# Shaping a minibinder for a Natronomonas UspA domain protein

The target was a UspA domain protein from Natronomonas: MYDDILVPTDGGEQMEEVIDQAVAIAADRGATLHGISVIDKGVFLTLDEHLKDAVEEELTTEAQEAVDELSAAADDADLESEAVVRRGRPGEEIRAYADEVGADLIVMGTRGADSHERRMLGSVSQDVVTESTLPVLVIPLEDD

The starting design was a helical minibinder of 82 residues: SERARRLLEEVLGQMPDNEKMKNRLRKIFNELIDNGNESGAYLFIAALQTYVKTGSEDLFYRVLSYKRAQAAIDALKEIFGL

Here is the predicted structure of the unmutated complex.
Amino acid sequence: MYDDILVPTDGGEQMEEVIDQAVAIAADRGATLHGISVIDKGVFLTLDEHLKDAVEEELTTEAQEAVDELSAAADDADLESEAVVRRGRPGEEIRAYADEVGADLIVMGTRGADSHERRMLGSVSQDVVTESTLPVLVIPLEDD
Amino acid sequence: SERARRLLEEVLGQMPDNEKMKNRLRKIFNELIDNGNESGAYLFIAALQTYVKTGSEDLFYRVLSYKRAQAAIDALKEIFGL
């Protein structure tokens, strides 16, 4: 049964629906929510150092805001939660954290607006779905 | 944001002289700043610098996963005919 639910989050507007669904499932089951936001190290590979520093500062702030949003939603629902910001390859870091906290369900969005094809999963969601050994609940996100 | 604008101009200085194209890039940046989208502006600049330095579209695809940058990256691809 689902006792520990992992929610990868990027802080986007469409994350509200993902968070709402994760909270509803957790509340129904008395589960703990685990949030993770991953700063994709690939963003920095070719940047000049001072641009890299500026981008990293901004992405760190954004990632922290994203996990805080999940934590606040969990607190509002009187749920236990933990959250982390990690750096690396997003799919790898998500899977590693799922194993670390003993997650038994991953709840994530499709990131549907990151391609021109409306049925495509985003690259992170696709990686998690295809490589995960856990159930993955994918919340379809509507077009803006 | 004064810092982001300085970084944009530094990247534009790494491009060949094409003021029409540079002005289109500035308009995209200005829209991001005017909408309060600071993280989108930095991601836009990062994608632009990588493309200018390497010719690689790889960062466009990584940055597209960030909802805040999607319209700006689409506009970048259109400007460069990609």

The target site combined hydrophobic residues (Val43, Leu47, Leu51, Ala54, Val55, Leu59) with acidic ones (Asp40, Asp48, Glu57, Glu58, Glu62). The binder met it mainly through its first and third helices. All structures and binding changes described here were predicted computationally, and none was confirmed by measurement. Each round mutated the working design, meaning the best binder so far.

## Acidic edges and the Leu51 patch

Round 1 put arginine in place of Glu10 in helix 1 and phenylalanine in place of Arg62 in helix 4. The interface was predicted to be less stable. Glu10 had hydrogen-bonded to target His50 while sitting near the like-charged Asp48, and Arg62 had formed a salt bridge with target Asp40. Losing that bridge may have outweighed any relief of repulsion, but no reliable pose emerged and neither mutation was tested alone.

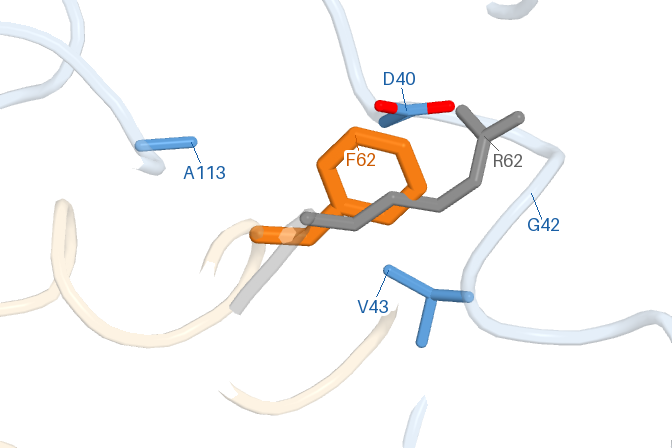
Phenylalanine (orange) in place of Arg62 (gray), with target Asp40, Gly42 and Val43 in blue. These views use one predicted model apiece and draw its polar contacts as dashes; the discussion ignores those that don't recur across predictions.

Round 2 put arginine in place of both Ser39 in helix 3 and Tyr66 in helix 5. The variant was modelled as a worse binder than the working design. Ser39 had rested against target Glu58, while Tyr66 only grazed the target. Arginine might seem suited to an acidic surface, but the variant could not be placed with confidence, leaving the cause unclear.

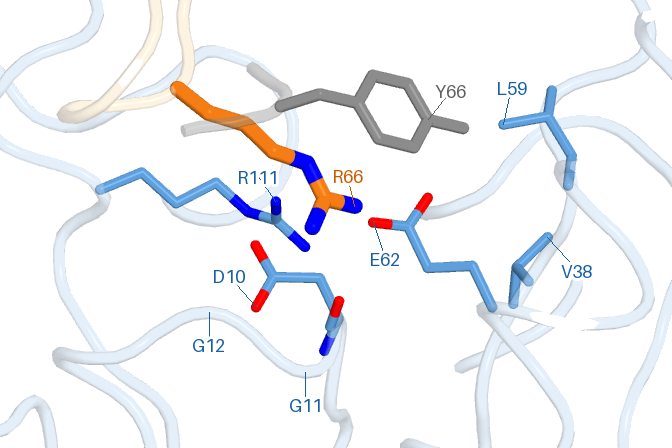
Arginine in place of Tyr66, laid onto the earlier pose, with target Val38, Leu59 and Glu62.

Round 3 tried lysine in place of Leu7 in helix 1, which sharply reduced predicted binding. Leu7 had packed against target His50 and Leu51, and the variant had no dependable pose. Burying a charge against that leucine was probably costly.

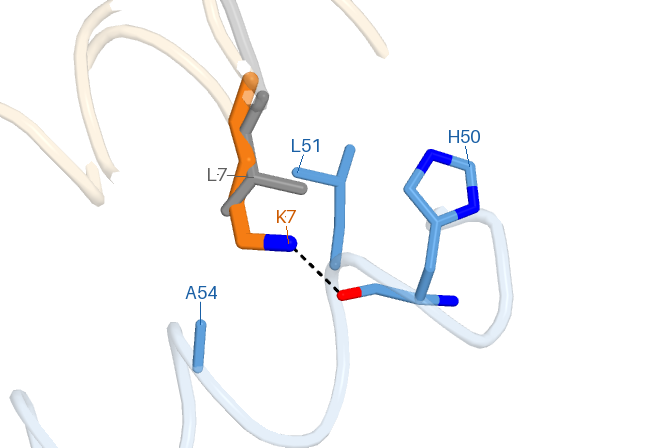
Lysine in place of Leu7, with target His50, Leu51 and Ala54.

Round 4 put histidine in place of Gln14 in helix 1 and lysine in place of Arg68 in helix 5. Predicted recognition of the target stayed about equal. Hydrogen bonds from Gln14 to target Asp48 and from Glu10 to target His50 disappeared, and Lys68 traded arginine's salt bridge with target Glu62 for a backbone hydrogen bond. These polar contacts seemed expendable.

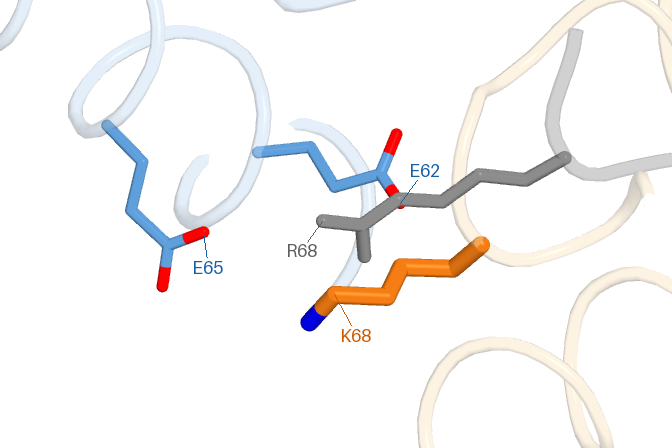
Lysine in place of Arg68, with target Glu62 and Glu65.

Round 5 used serine in place of Asp74 in helix 5, and the modelled interface was about as stable as before. Neither residue held a lasting target contact. The bond from binder Glu10 to target His50 vanished again, at no apparent cost.

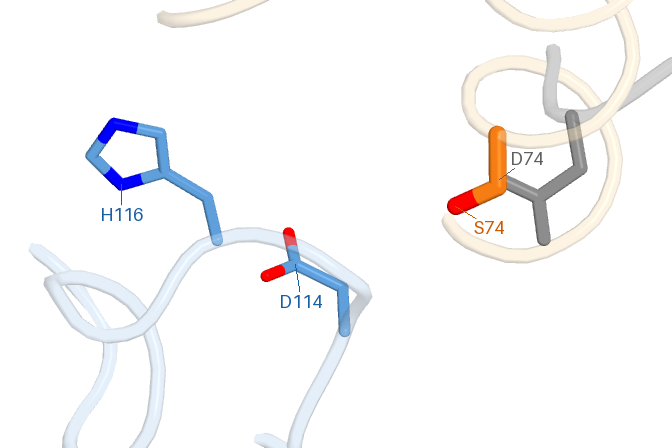
Serine in place of Asp74, with target Asp114 and His116.

## Around the target's Asp48 loop

Round 6 put methionine in place of Gln49 in helix 3, giving a worse predicted binder. The glutamine had hydrogen-bonded to both the backbone and side chain of target Asp48 while leaning on Leu51. Methionine has similar reach but no amide to make those bonds, a likely explanation, although its pose was uncertain.

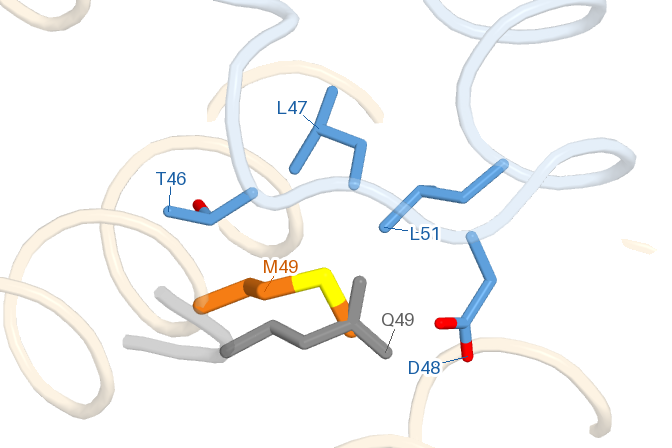
Methionine in place of Gln49, with target Leu47, Asp48 and Leu51.

Round 7 combined aspartate in place of Asn18, in a loop, with lysine in place of Ile45 in helix 3. Together they greatly reduced computed binding, and no convincing pose remained. Asn18 had made no regular contact, whereas Ile45 had covered target Leu51. The lysine was the likelier cause, echoing round 3, but it was not isolated.

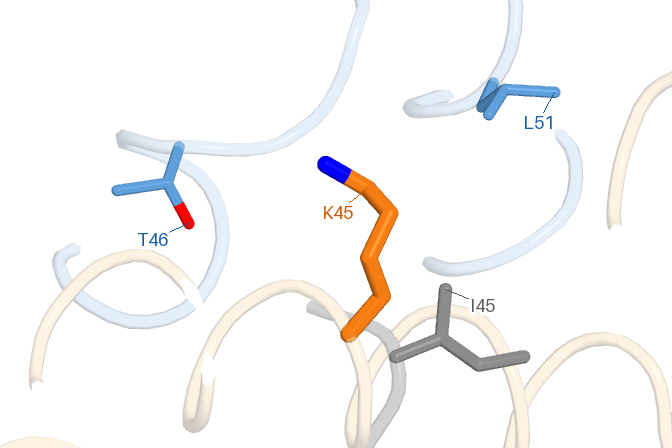
Lysine in place of Ile45, with target Thr46 and Leu51.

Round 8 tested histidine in place of Gln14 alone. Expected recognition roughly matched that of the working design, which was still the starting sequence. The hydrogen bonds to target Asp48 and His50 were lost as in round 4, suggesting that Gln14 mattered less than Gln49 in holding this target loop.

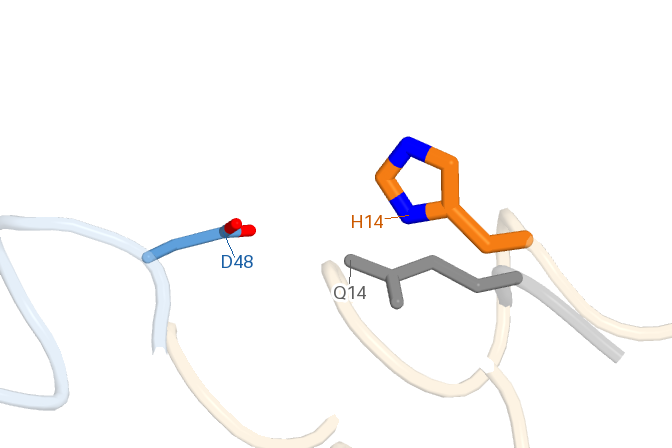
Histidine in place of Gln14, with target Asp48.

## Along helix 3 and beyond

Round 9 put threonine in place of Ser39. The interface was predicted to be more stable, and this became the working design. Serine had simply touched target Glu58, while threonine added side-chain and backbone hydrogen bonds to it. Its branching methyl group may have helped orient the hydroxyl. Binder Arg62 also gained contact with target Val43.

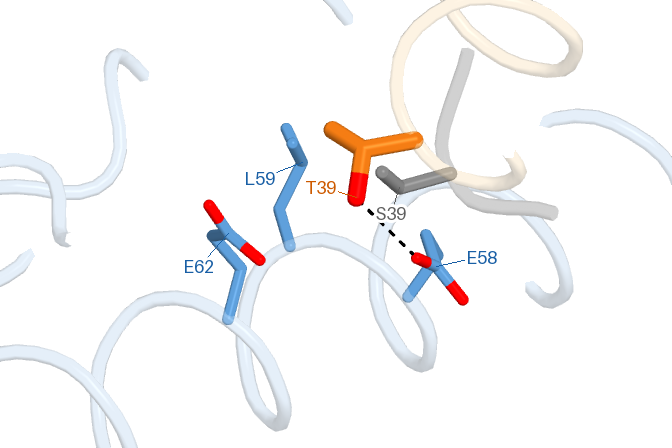
Threonine in place of Ser39, with target Glu58, Leu59 and Glu62.

Round 10 tried tryptophan in place of Thr50 in helix 3, and the variant was computed to be a worse binder. Tryptophan still lay against target Thr46 but lost threonine's hydrogen bond to it. Bulk was apparently a poor substitute for a small polar partner.

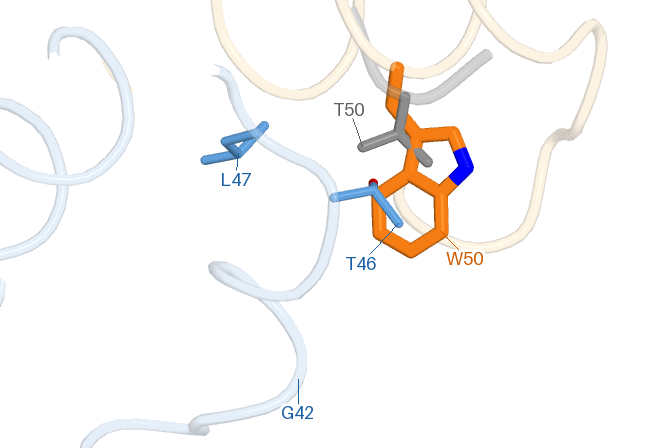
Tryptophan in place of Thr50, with target Gly42, Thr46 and Leu47.

Round 11 put leucine in place of Tyr42 in the same helix, which did essentially nothing to predicted binding. Leucine kept the contacts with target Ala54 and Glu58 but no longer reached Val55. Among other changes, binder Thr39 lost its backbone hydrogen bond and binder Val63 met target Val43. The aromatic ring seemed optional, though tyrosine stayed.

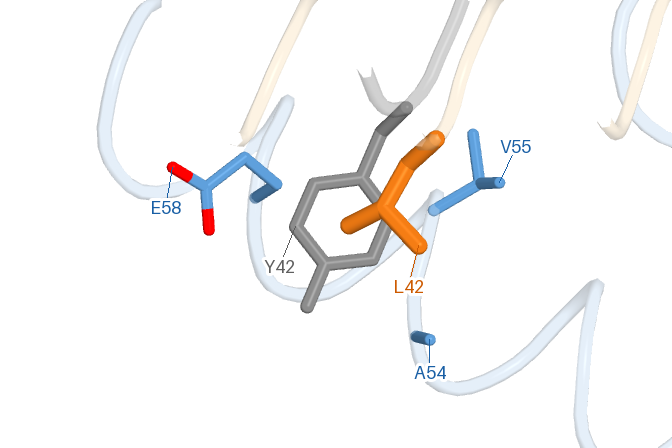
Leucine in place of Tyr42, with target Ala54, Val55 and Glu58.

Round 12 put phenylalanine in place of Leu64, in the loop after helix 4. Modelled recognition improved, and the mutation was kept. Leucine had only brushed target Arg111, and phenylalanine made no persistent target contact, so direct contacts did not explain the gain. The pose shifted, bringing binder Leu43 onto target Val43 and reducing packing by binder Thr50 and Arg62.

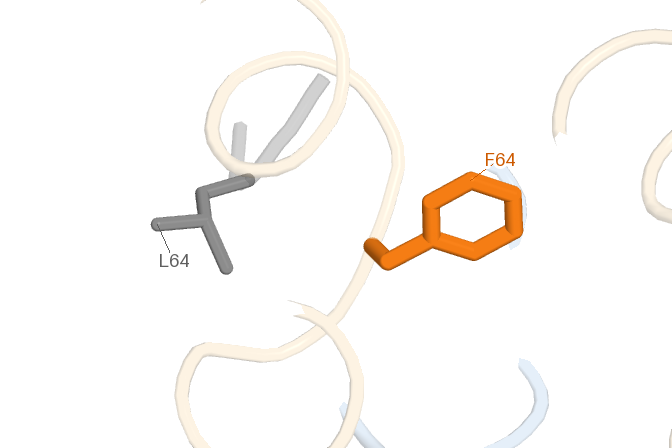
Phenylalanine in place of Leu64, with the old binder laid onto the new pose.

Round 13 paired methionine in place of Gln49 with isoleucine in place of Phe64. The predicted interface was far less stable, with no trustworthy pose. The pair removed both the amide that held target Asp48 and the newly adopted phenylalanine. Rounds 6 and 12 suggested that either loss could have contributed.

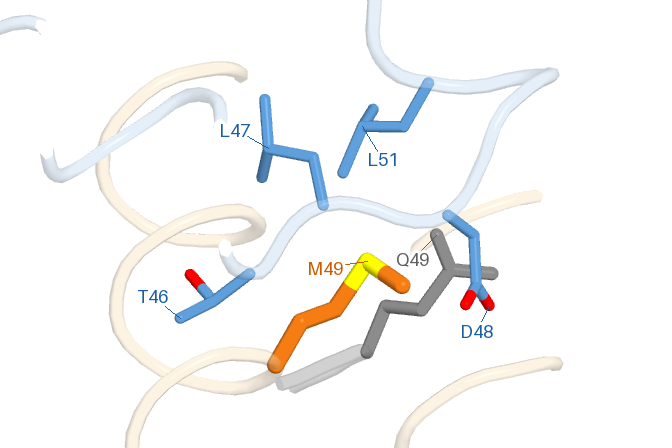
Methionine in place of Gln49, with target Thr46, Leu47, Asp48 and Leu51.

Round 14 put arginine in place of Lys53 in helix 3, yielding a far worse predicted binder. Arginine kept the salt bridge with target Asp48 and added a hydrogen bond to the backbone of target Thr46, so its own contacts did not explain the drop. The pose shifted, however, and binder Leu43 left target Val43. The broader guanidinium group may have fitted only at the expense of packing elsewhere.

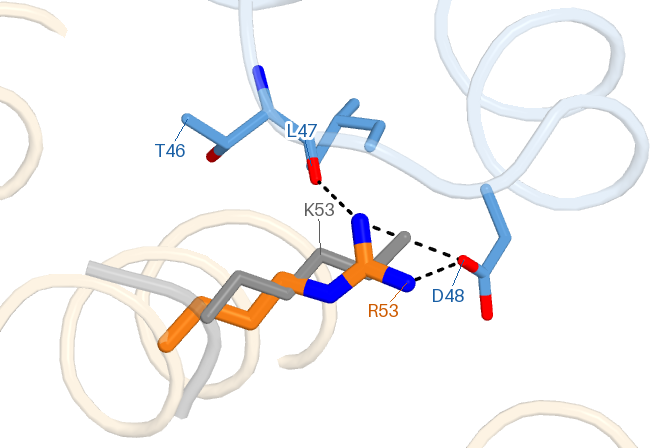
Arginine in place of Lys53, with target Thr46, Leu47 and Asp48.

## The hydrophobic face and its surroundings

Round 15 put leucine in place of both Glu38 and Ile45 in helix 3. The pair improved computed binding and was carried forward. The partners stayed the same: target Glu58 for position 38 and target Leu51 for position 45. Removing a negative charge beside a glutamate may have helped, as might a better hydrophobic fit, but the two effects were not separated.

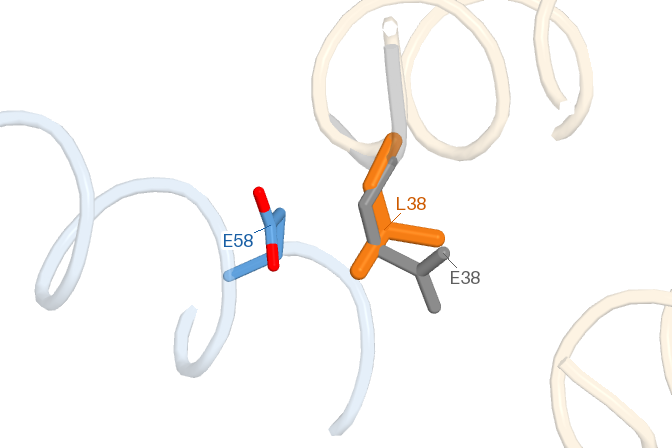
Leucine in place of Glu38, with target Glu58.

Round 16 put phenylalanine in place of Leu38 and serine in place of Ala46. Predicted recognition was much poorer. Position 38 moved from target Glu58 to Glu62, and serine exchanged alanine's packing against target Leu47 for hydrogen bonds with Val43 and Thr46. In the shifted pose, binder Leu7 lost target Leu51. The new polar bonds apparently did not repay the lost hydrophobic packing, though either mutation could have been responsible.

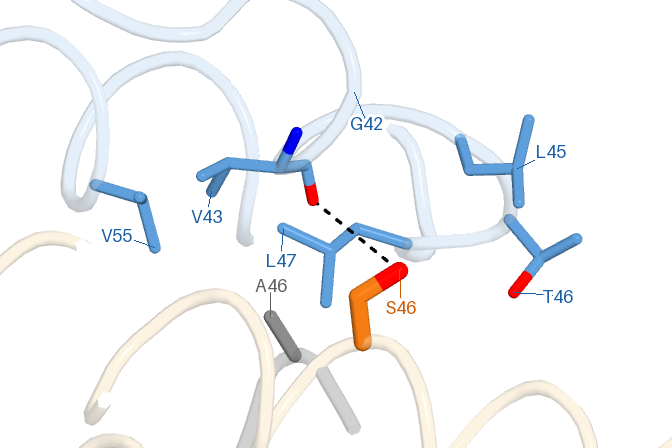
Serine in place of Ala46, with target Val43, Thr46 and Leu47.

Round 17 tried arginine in place of Tyr61 in helix 4. The interface was expected to be about as stable as before. Neither side chain consistently engaged the target, and tyrosine was retained.

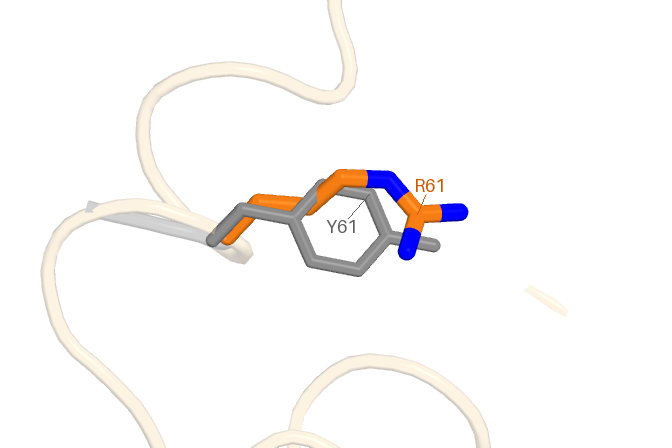
Arginine in place of Tyr61 on the binder.

## What this target wants from a binder

The best design came from round 15 and carried Leu38, Thr39, Leu45 and Phe64. It was predicted to bind far better than the start, with a confidently modelled interface.

Its sequence was: SERARRLLEEVLGQMPDNEKMKNRLRKIFNELIDNGNLTGAYLFLAALQTYVKTGSEDLFYRVFSYKRAQAAIDALKEIFGL

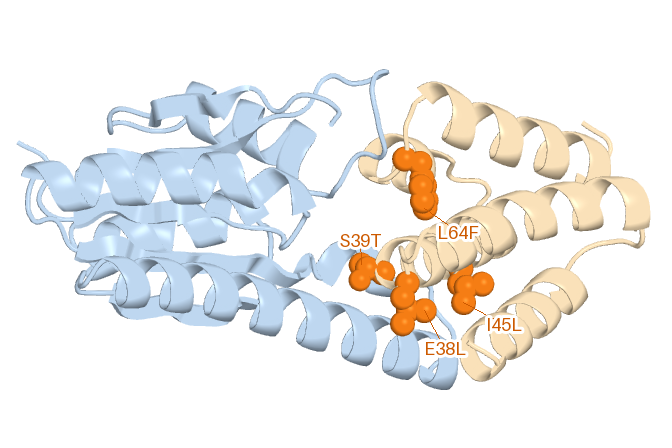
The final complex, with the target pale blue, the binder pale orange and the side chains that differ from the start as orange spheres.

The predictions favored hydrophobic side chains at binder positions 7 and 45 against target Leu51, with a small alanine retained at 46 against target Leu47. Along the target's Thr46 to Asp48 loop, they favored specific polar partners: glutamine at 49, threonine at 50 and lysine at 53. Beside target Glu58, threonine was preferred at 39, while position 42 accepted tyrosine or leucine. Leucines at 38 and 45 were favored as a pair, and phenylalanine at 64 seemed to help indirectly.

The predictions argued against placing lysine beside target Leu51, removing the amide at 49, or using tryptophan at 50 or arginine at 53. Phenylalanine at 38 combined with serine at 46 was also disfavored. Although the site was acidic, no variant that introduced a lysine or arginine improved predicted binding.